Recognition of the ParE1/3/4 toxin by a helical minibinder

The surface that this binder covers on the bacterial toxin ParE1/3/4 takes in a C-terminal helix, the tail beyond it, and neighbouring strands and short helices. Its hydrophobic side chains lie among charged residues of both signs.

Target sequence: MIDKYKITIPSVVKQDIEEIILYYQKDRNDYARQVYDRLVFRIQTLETFPEKGRIVPELQKNNIIGIREVVESYWRIIYRIENDSVIILAVIDGRRNLDDILIRKLKRKFA

Starting binder, 77 residues: SEEERRTAERQLDAIIAFLEEPSPETREAARRAFRELERLMRSSSDEELAEEIRFLLDIALLLAAWRRRRRRRRRRQ

Here is the predicted structure of the unmutated complex.
């Protein structure tokens, strides 16, 4: 049994969080800090019982059941569980066009 | 290795081509590319490259599913 999962946040996902924070820092520095704290806290909750997140509905319709999400306000935190680790895949503003964000991630490739 | 990275980039291009212009031909090329990337991910001694490939394949699946869901939602309007 796994009591505590290791959280892995890839560098490209750290860029997601950074972009969110930089957007707010110019005019709303206190709010930017709150957003950062809330996102980090929500991600940390996945250390225990990461199955609590729902399977991403878009993937469930295609019988892909290994990728899950939890929501913090209007941000979707998308992740998968691998052995004793939780791998964060994206932090996405659910109000924005996700297509643009995801295609940019693919086109950056390994840079 | 550098050779493995260049190979992975070529295969990813095929997946991107399908996502941007879906057709029977691009779908088949993307499926082959997906399998080759999974094979490279499993066989490579470069752990960083393998993790990057895994990440990019997950993103590709999510984008493909997102585009199908968005098309269905637009029909409700």
């Amino acid at each position: 049994m796994i009591d505590k999962y290791k959280i892995t946040i890839p560098s490209v996902v750290k860029q997601d969080i950074e972009e969110i924070i930089l957007y707010y820092q110019k005019d709303r520095n206190d709010y930017a800090r709150q957003v950062y704290d809330r996102l980090v806290f929500r991600i940390q909750t996945l250390e225990t019982f990461p199955e609590k997140g729902r399977i991403v509905p878009e993937l469930q319709k295609n019988n892909i059941i290994g990728i899950r999400e939890v929501v913090e306000s209007y941000w979707r935190i998308i992740y998968r569980i691998e052995n004793d680790s939780v791998i964060i895949l994206a932090v996405i503003d659910g109000r924005r066009n996700l297509d643009d964000i995801l295609i940019r991630k693919l086109k950056r490739k390994f840079a | 290795s550098e050779e493995e990275r260049r190979t992975a980039e070529r295969q990813l291009d095929a997946i991107i081509a399908f996502l941007e212009e879906p057709s029977p031909e691009t779908r088949e090329a993307a499926r082959r590319a997906f399998r080759e990337l999974e094979r490279l991910m499993r066989s490579s001694s470069d752990e960083e490259l393998a993790e990057e490939i895994r990440f990019l394949l997950d993103i590709a699946l999510l984008l493909a599913a997102w585009r199908r869901r968005r098309r269905r939602r637009r029909r409700r309007q």

The binder's third helix runs across this surface, while its first helix meets the target's C-terminal helix and tail. All structures and effects on binding described here come from computational prediction, not from experiment. Each trial mutates the best binder so far, called the incumbent.

Trial 1. L63I and R67V alter the third helix, where L63 touches target D99, L102 and I103, and R67 forms a salt bridge with D99. The predicted hold on the target is looser. I63 keeps its partners and adds target L106, but V67 only grazes D99, and binder D13 loses its bridge to target K109. The lost charge pairs may outweigh the added packing.

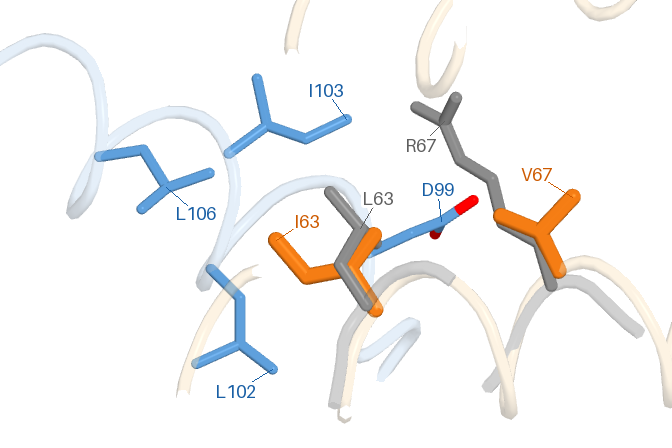
L63I and R67V beside target D99, L102, I103 and L106, with old side chains gray, new ones orange and target residues blue. Here and below, any dashes link polar atoms that lie close in one sampled model; the text goes by what most predictions agree on, which may be fewer bonds.

Trial 2. L12Y, E20L and A65L replace a leucine against target K109, a glutamate paired with target K107, and an alanine against target E58 and L59. Against the incumbent, this is predicted to be a far poorer binder. It cannot be placed reliably on the target, so no contacts are available to explain the result.

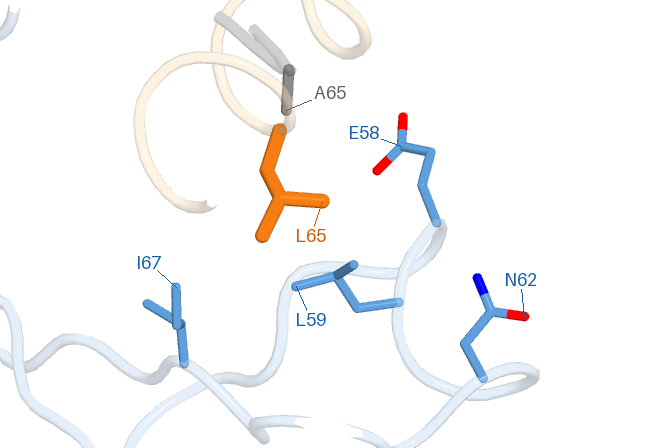
A65L with target E58, L59, N62 and I67.

Trial 3. E52D shortens a side chain resting on target F110, and R67Y replaces the arginine paired with target D99. Computed engagement is greatly reduced relative to the incumbent. D52 leaves F110 to pair with target K109, which parts from binder E9, L12 and D13, while Y67 scarcely reaches D99. One new salt bridge apparently cannot repay losses at both ends of the site.

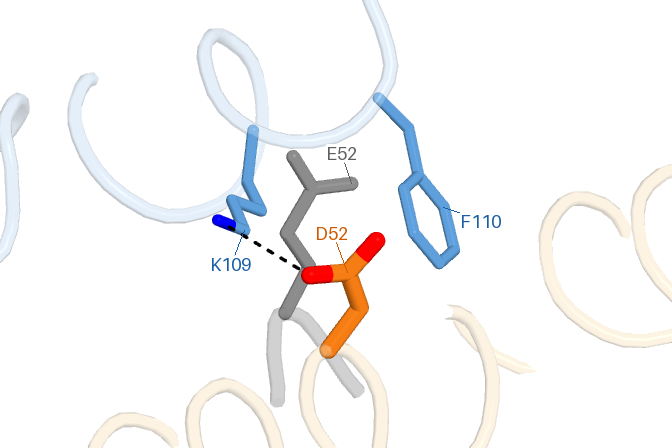
E52D with target K109 and F110.

Trial 4. L12F and E20Q change first-helix residues that meet target K109 and K107, respectively. The modelled hold loosens. F12 lies against target F110 instead of K109, binder E9 also leaves K109, and neutral Q20 only brushes target I103 and K107. Rearranged packing around the tail may be responsible, although the two mutations are not tested apart.

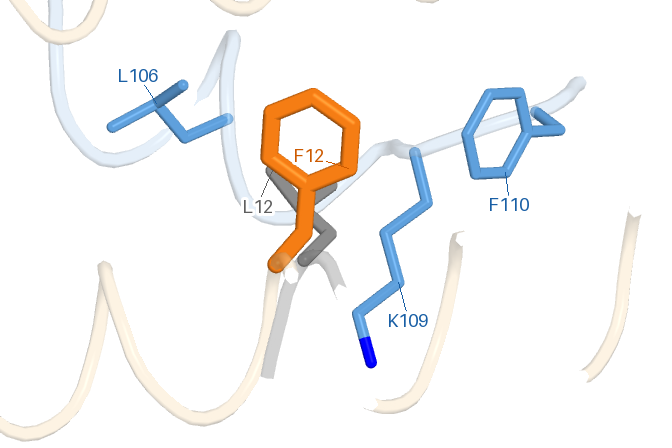
L12F with target L106, K109 and F110.

Trial 5. L12V, E20K and L63G replace, in turn, a contact with target K109, the bridge to K107, and packing against D99, L102 and I103. The prediction is a much poorer binder than the incumbent. V12 and G63 hardly reach the target, and K20 rests on target I103 near the like charge of K107. Binder E9 and D13 both lose K109, suggesting a disturbed grip on the tail.

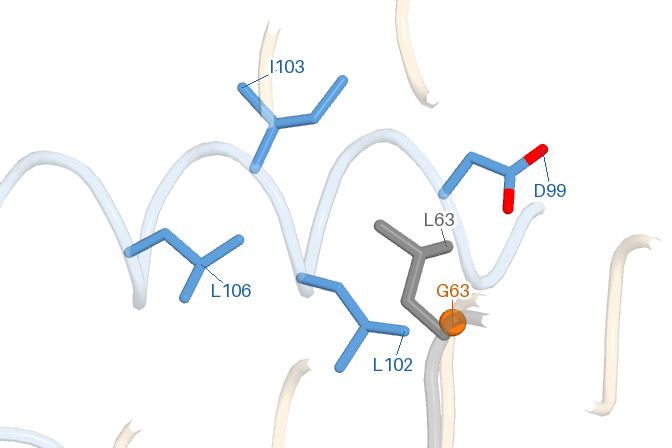
L63G with target D99, L102, I103 and L106.

Trial 6. E52L, R68Y and R70W remove three charges: E52 lies on target F110, R68 hydrogen-bonds to target N62, and R70 pairs with target D99. Predicted engagement falls far below the incumbent's. No dependable arrangement of the complex emerges. Losing polar partnerships is a plausible cost, but the cause cannot be located.

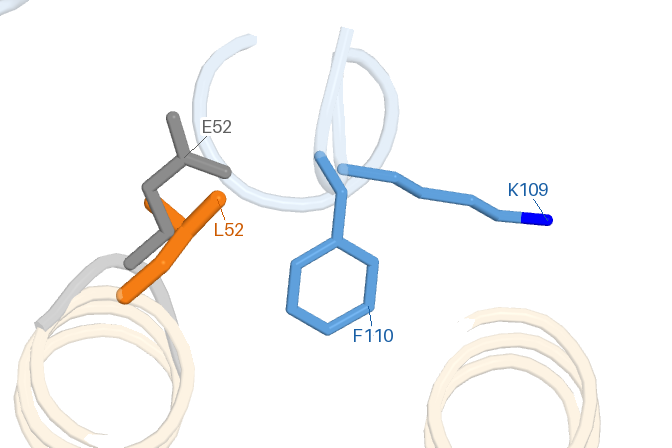
E52L with target K109 and F110.

Trial 7. I16F enlarges a residue against target L106 and K107, W66R replaces a ring against target E58, L98 and D99, and R67Y removes another partner of D99. The expected hold is far looser. The binder's position is unresolved, so it is only a conjecture that the hydrophobic patch at target L98 suits an arginine poorly.

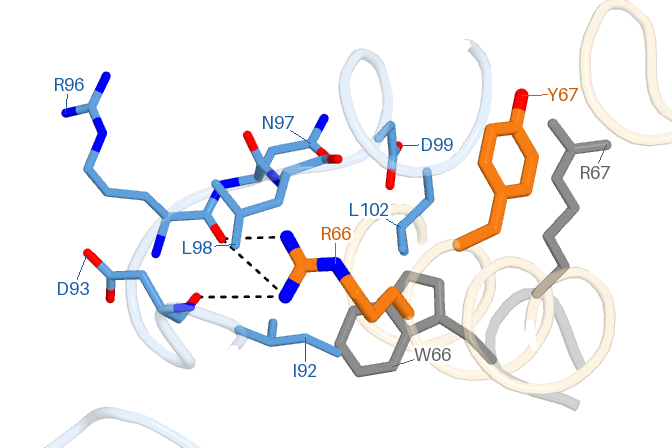
W66R and R67Y with target I92, L98, D99 and L102.

Trial 8. E52R reverses a charge beside target F110, and F55H puts a polar ring where phenylalanine touches target V12, V13 and L89. The pair is predicted to make a better binder and is carried into a new incumbent. R52 lies against target V12 and F110 and hydrogen-bonds to the backbone of K109 and F110, while H55 retains V12 and L89. Arginine's long stem and hydrogen-bonding tip plausibly suit the exposed tail, though either mutation could supply the gain.

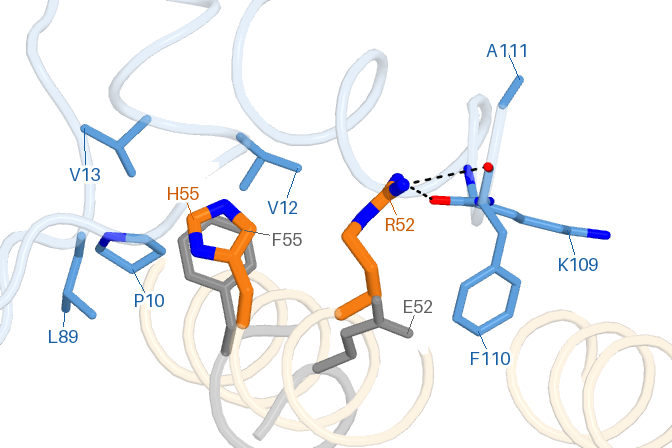
E52R and F55H with target V12, V13, L89, K109 and F110.

Trial 9. E9K reverses a charge against target K109 and F110, and L62N replaces a leucine touching target I67 and L102. Modelled engagement drops sharply relative to the incumbent. The variant has no well-defined placement. Repulsion from K109 and the cost of burying an amide among hydrophobic groups are both reasonable guesses.

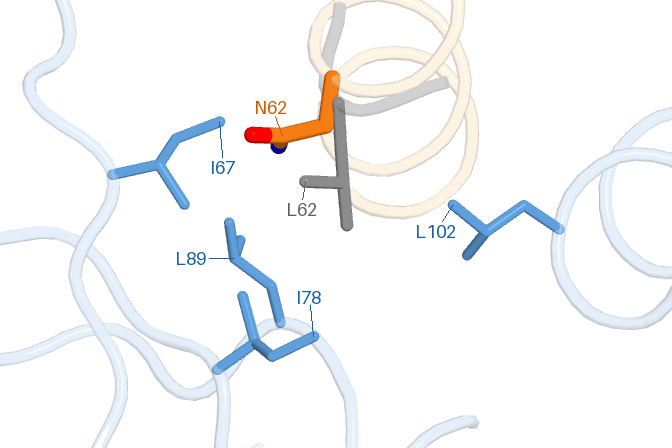
L62N laid onto the earlier design's pose, with target I67, I78, L89 and L102.

Trial 10. E9R, D58A and A60L come together. Binder E9 touches target K109 and F110, D58 meets target L89 and pairs with R80, and A60 adjoins target L106. The predicted hold is much looser. No trustworthy pose results, but alanine cannot keep the R80 salt bridge, and the added charge or bulk may also matter.

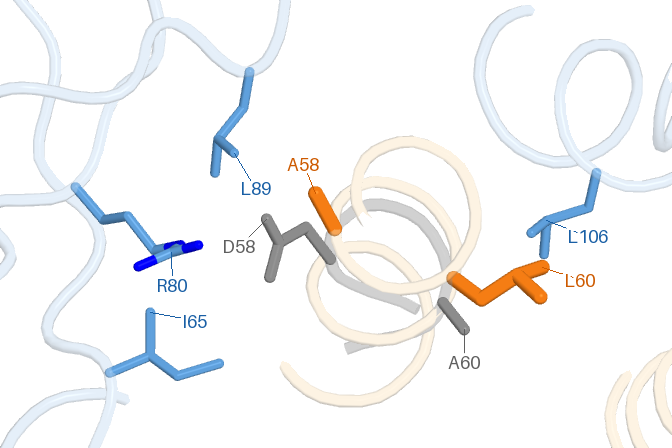
D58A and A60L laid onto the earlier design's pose, with target I65, R80, L89 and L106.

Trial 11. E20K, I59L and W66F alter the bridge to target K107, an isoleucine against target L102, K105 and L106, and a tryptophan against target L98 and D99. Against the incumbent, the result is computed to bind better, and all three mutations are kept. K20 rests on target I103 despite nearby K107, binder L59 touches target L106, and F66 meets target L98 and L102. Binder H55 gains target P10 and a hydrogen bond to the L89 backbone. The smaller ring may seat the helix better, though none of the mutations is isolated.

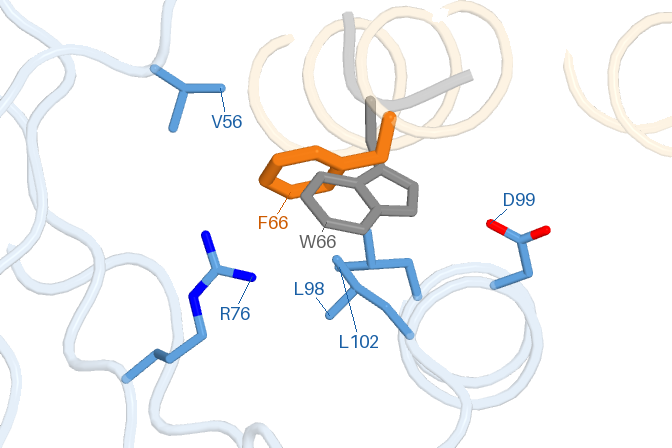
W66F with target V56, R76, L98, D99 and L102.

Trial 12. L56E places an acid where leucine meets target L106, K109 and F110, and L61V shortens a residue that only grazes target L59. Predicted engagement is greatly reduced relative to the incumbent. E56 keeps only F110, V61 remains marginal, and binder D13 and I53 lose their contacts with the tail. A charge in this largely nonpolar cluster is the likelier cause.

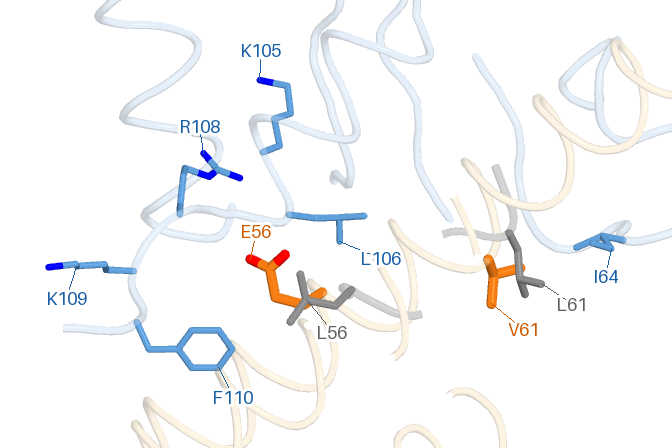
L56E and L61V with target I64, L106, K109 and F110.

Trial 13. H55F, D58A and R67K change the residues bonded to the target's L89 backbone, R80 and D99, respectively. The computed hold is far looser. The complex is too uncertain to read contacts from. Lysine preserves a positive charge, whereas the other mutations remove polar links to the target's strands, which may account for the loss.

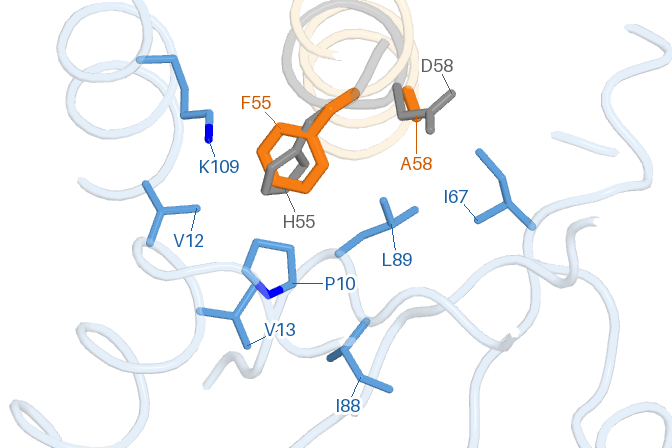
H55F and D58A with target P10, V12, I67 and L89.

Trial 14. L12W enlarges the leucine against target K109, and R54N replaces an arginine that lies along target R80 and pairs with E82. A far poorer binder than the incumbent is predicted. W12 touches target L106 and F110 and hydrogen-bonds to the L106 backbone, but binder R5 loses F110 and I16 loses target K107. N54 gives up the E82 bridge. The large ring may gain its contacts at its neighbours' expense.

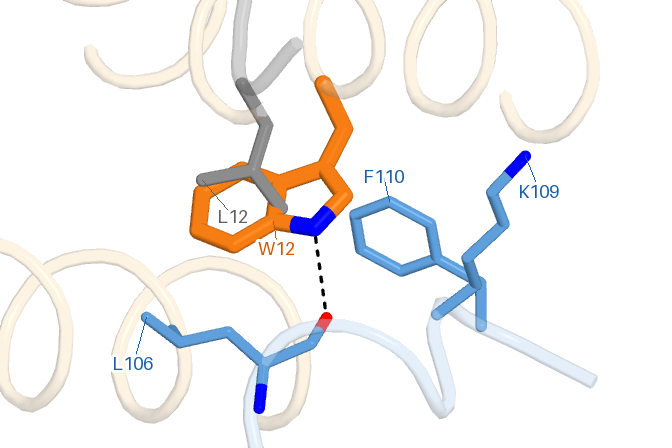
L12W with target L106, K109 and F110.

Trial 15. R5D, H55R and R70Y replace an arginine on target F110, the histidine at target P10 and L89, and an arginine paired with target D99. Expected engagement is far below the incumbent's. D5 makes no lasting contact, R55 keeps only P10, and Y70 trades D99 for a hydrogen bond to target N97. Losses at three separate places probably add up.

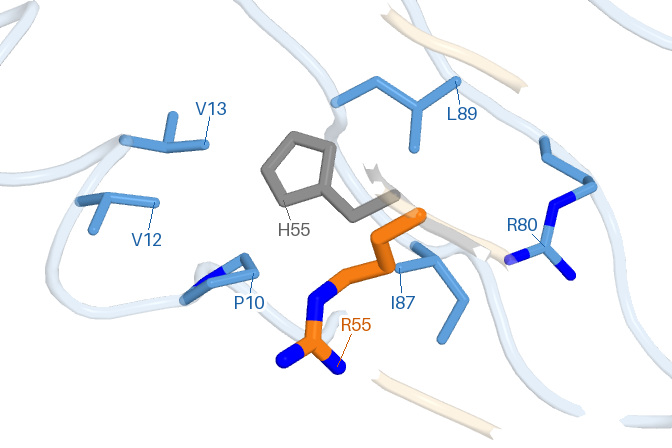
H55R with target P10, V12, R80 and L89.

Trial 16. L40I changes a second-helix residue outside the interface, L63G removes the side chain against target D99, L102 and I103, and R67K alters a partner of D99. The predicted hold is tighter, and this variant becomes the incumbent. I40 stays out of contact, G63 scarcely meets the target, and K67 keeps the salt bridge. Binder L12, L19 and L59 gain target F110, I103 and L102, respectively. Removing bulk may let the helices settle closer, but L63G also appears in the much poorer trial 5, so its companions seem to matter.

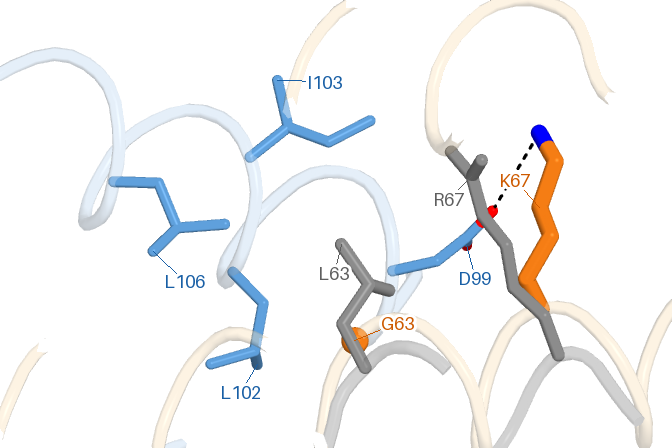
L63G and R67K with target D99, L102, I103 and L106.

Trial 17. E21G, S44T and S45G alter binder loop residues with no persistent target contact. The variant is predicted to bind about as well as the incumbent, which stays. The new residues also lie outside the interface, which probably explains the tolerance.

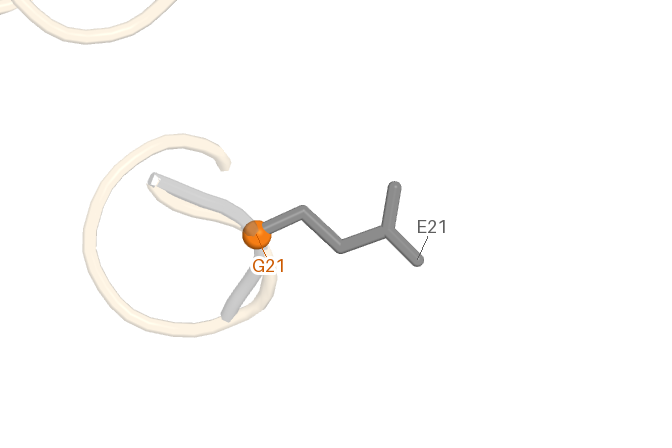
E21G, with no target residue near enough to draw.

Trial 18. E21G returns in its loop, now with L49A, which trims a leucine resting on target F110. Modelled engagement is greatly reduced relative to the incumbent. Neither new residue holds a target contact, and binder R52 loses target V12. Since E21G is tolerated in trial 17, the missing hydrophobic cover on F110 is the probable cause.

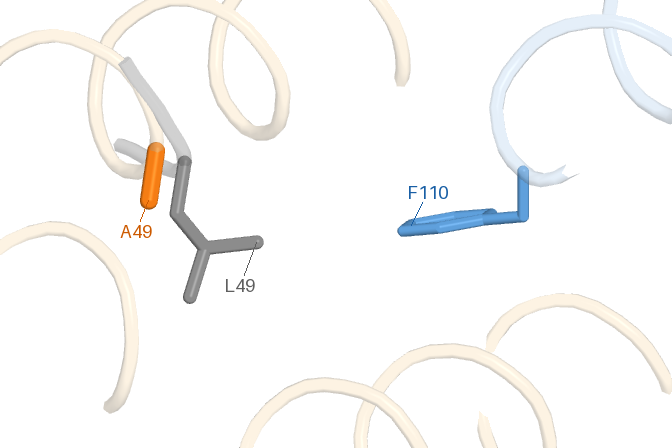
L49A with target F110.

Trial 19. L12V and L19I replace leucines that touch target K109 and F110, and target I103, respectively. The predicted hold is far looser. V12 meets target L106 and F110, and I19 meets target D99 and I103, while binder H55 loses target P10 and binder L59 loses target L102. These modest shifts do not readily explain so large a drop; the lower helix propensity of beta-branched residues may contribute.

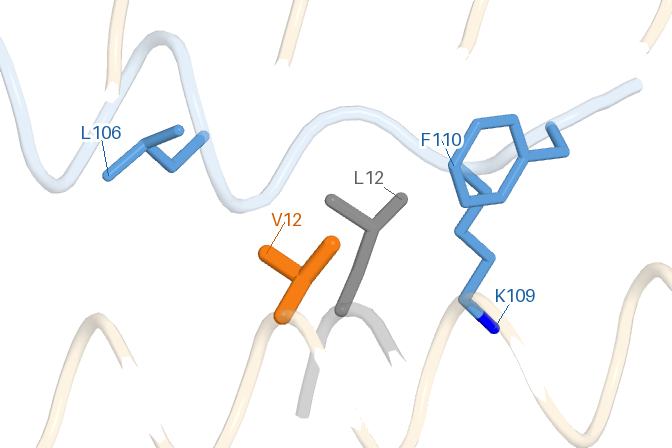
L12V with target L106, K109 and F110.

The best design overall is that of trial 16, carrying E20K, L40I, E52R, F55H, I59L, L63G, W66F and R67K. It is predicted to bind far better than the starting design, and its interface is modelled with confidence.

Final sequence: SEEERRTAERQLDAIIAFLKEPSPETREAARRAFRELERIMRSSSDEELAERIRHLLDLALLGAAFKRRRRRRRRRQ

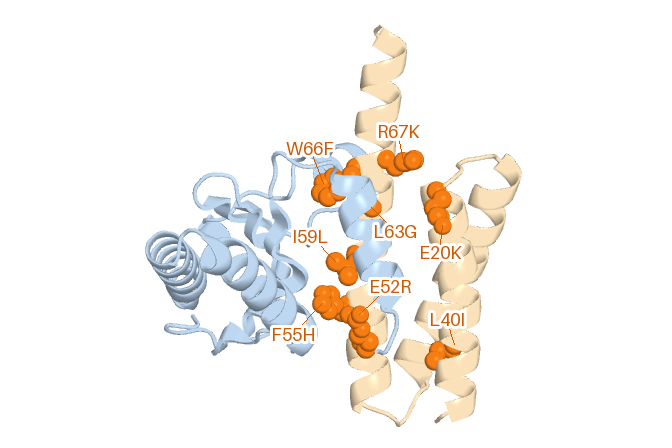
The final complex, with the target pale blue, the binder pale orange and side chains that differ from the start as orange spheres.

The predictions favor a binder that encloses target F110 with L12, L49, I53 and L56 and pairs D13 with target K109. Along the target's C-terminal helix they favor hydrophobic side chains at binder positions 16, 19, 59, 62 and 66, while position 63 can be glycine in a suitable setting. Polar groups complete the fit: binder R52 and H55 bond to the target's backbone, R54 and D58 pair with target E82 and R80, and positive residues at 67 and 70 meet target D99.

The predictions disfavor trimming L49, making L56 or L62 polar, removing the charge at 58, 67 or 70, and exchanging L12 for valine or an aromatic residue. Because every trial combines mutations, these preferences are inferences. Together they point to closely fitted hydrophobic packing, bordered by complementary charges and backbone hydrogen bonds.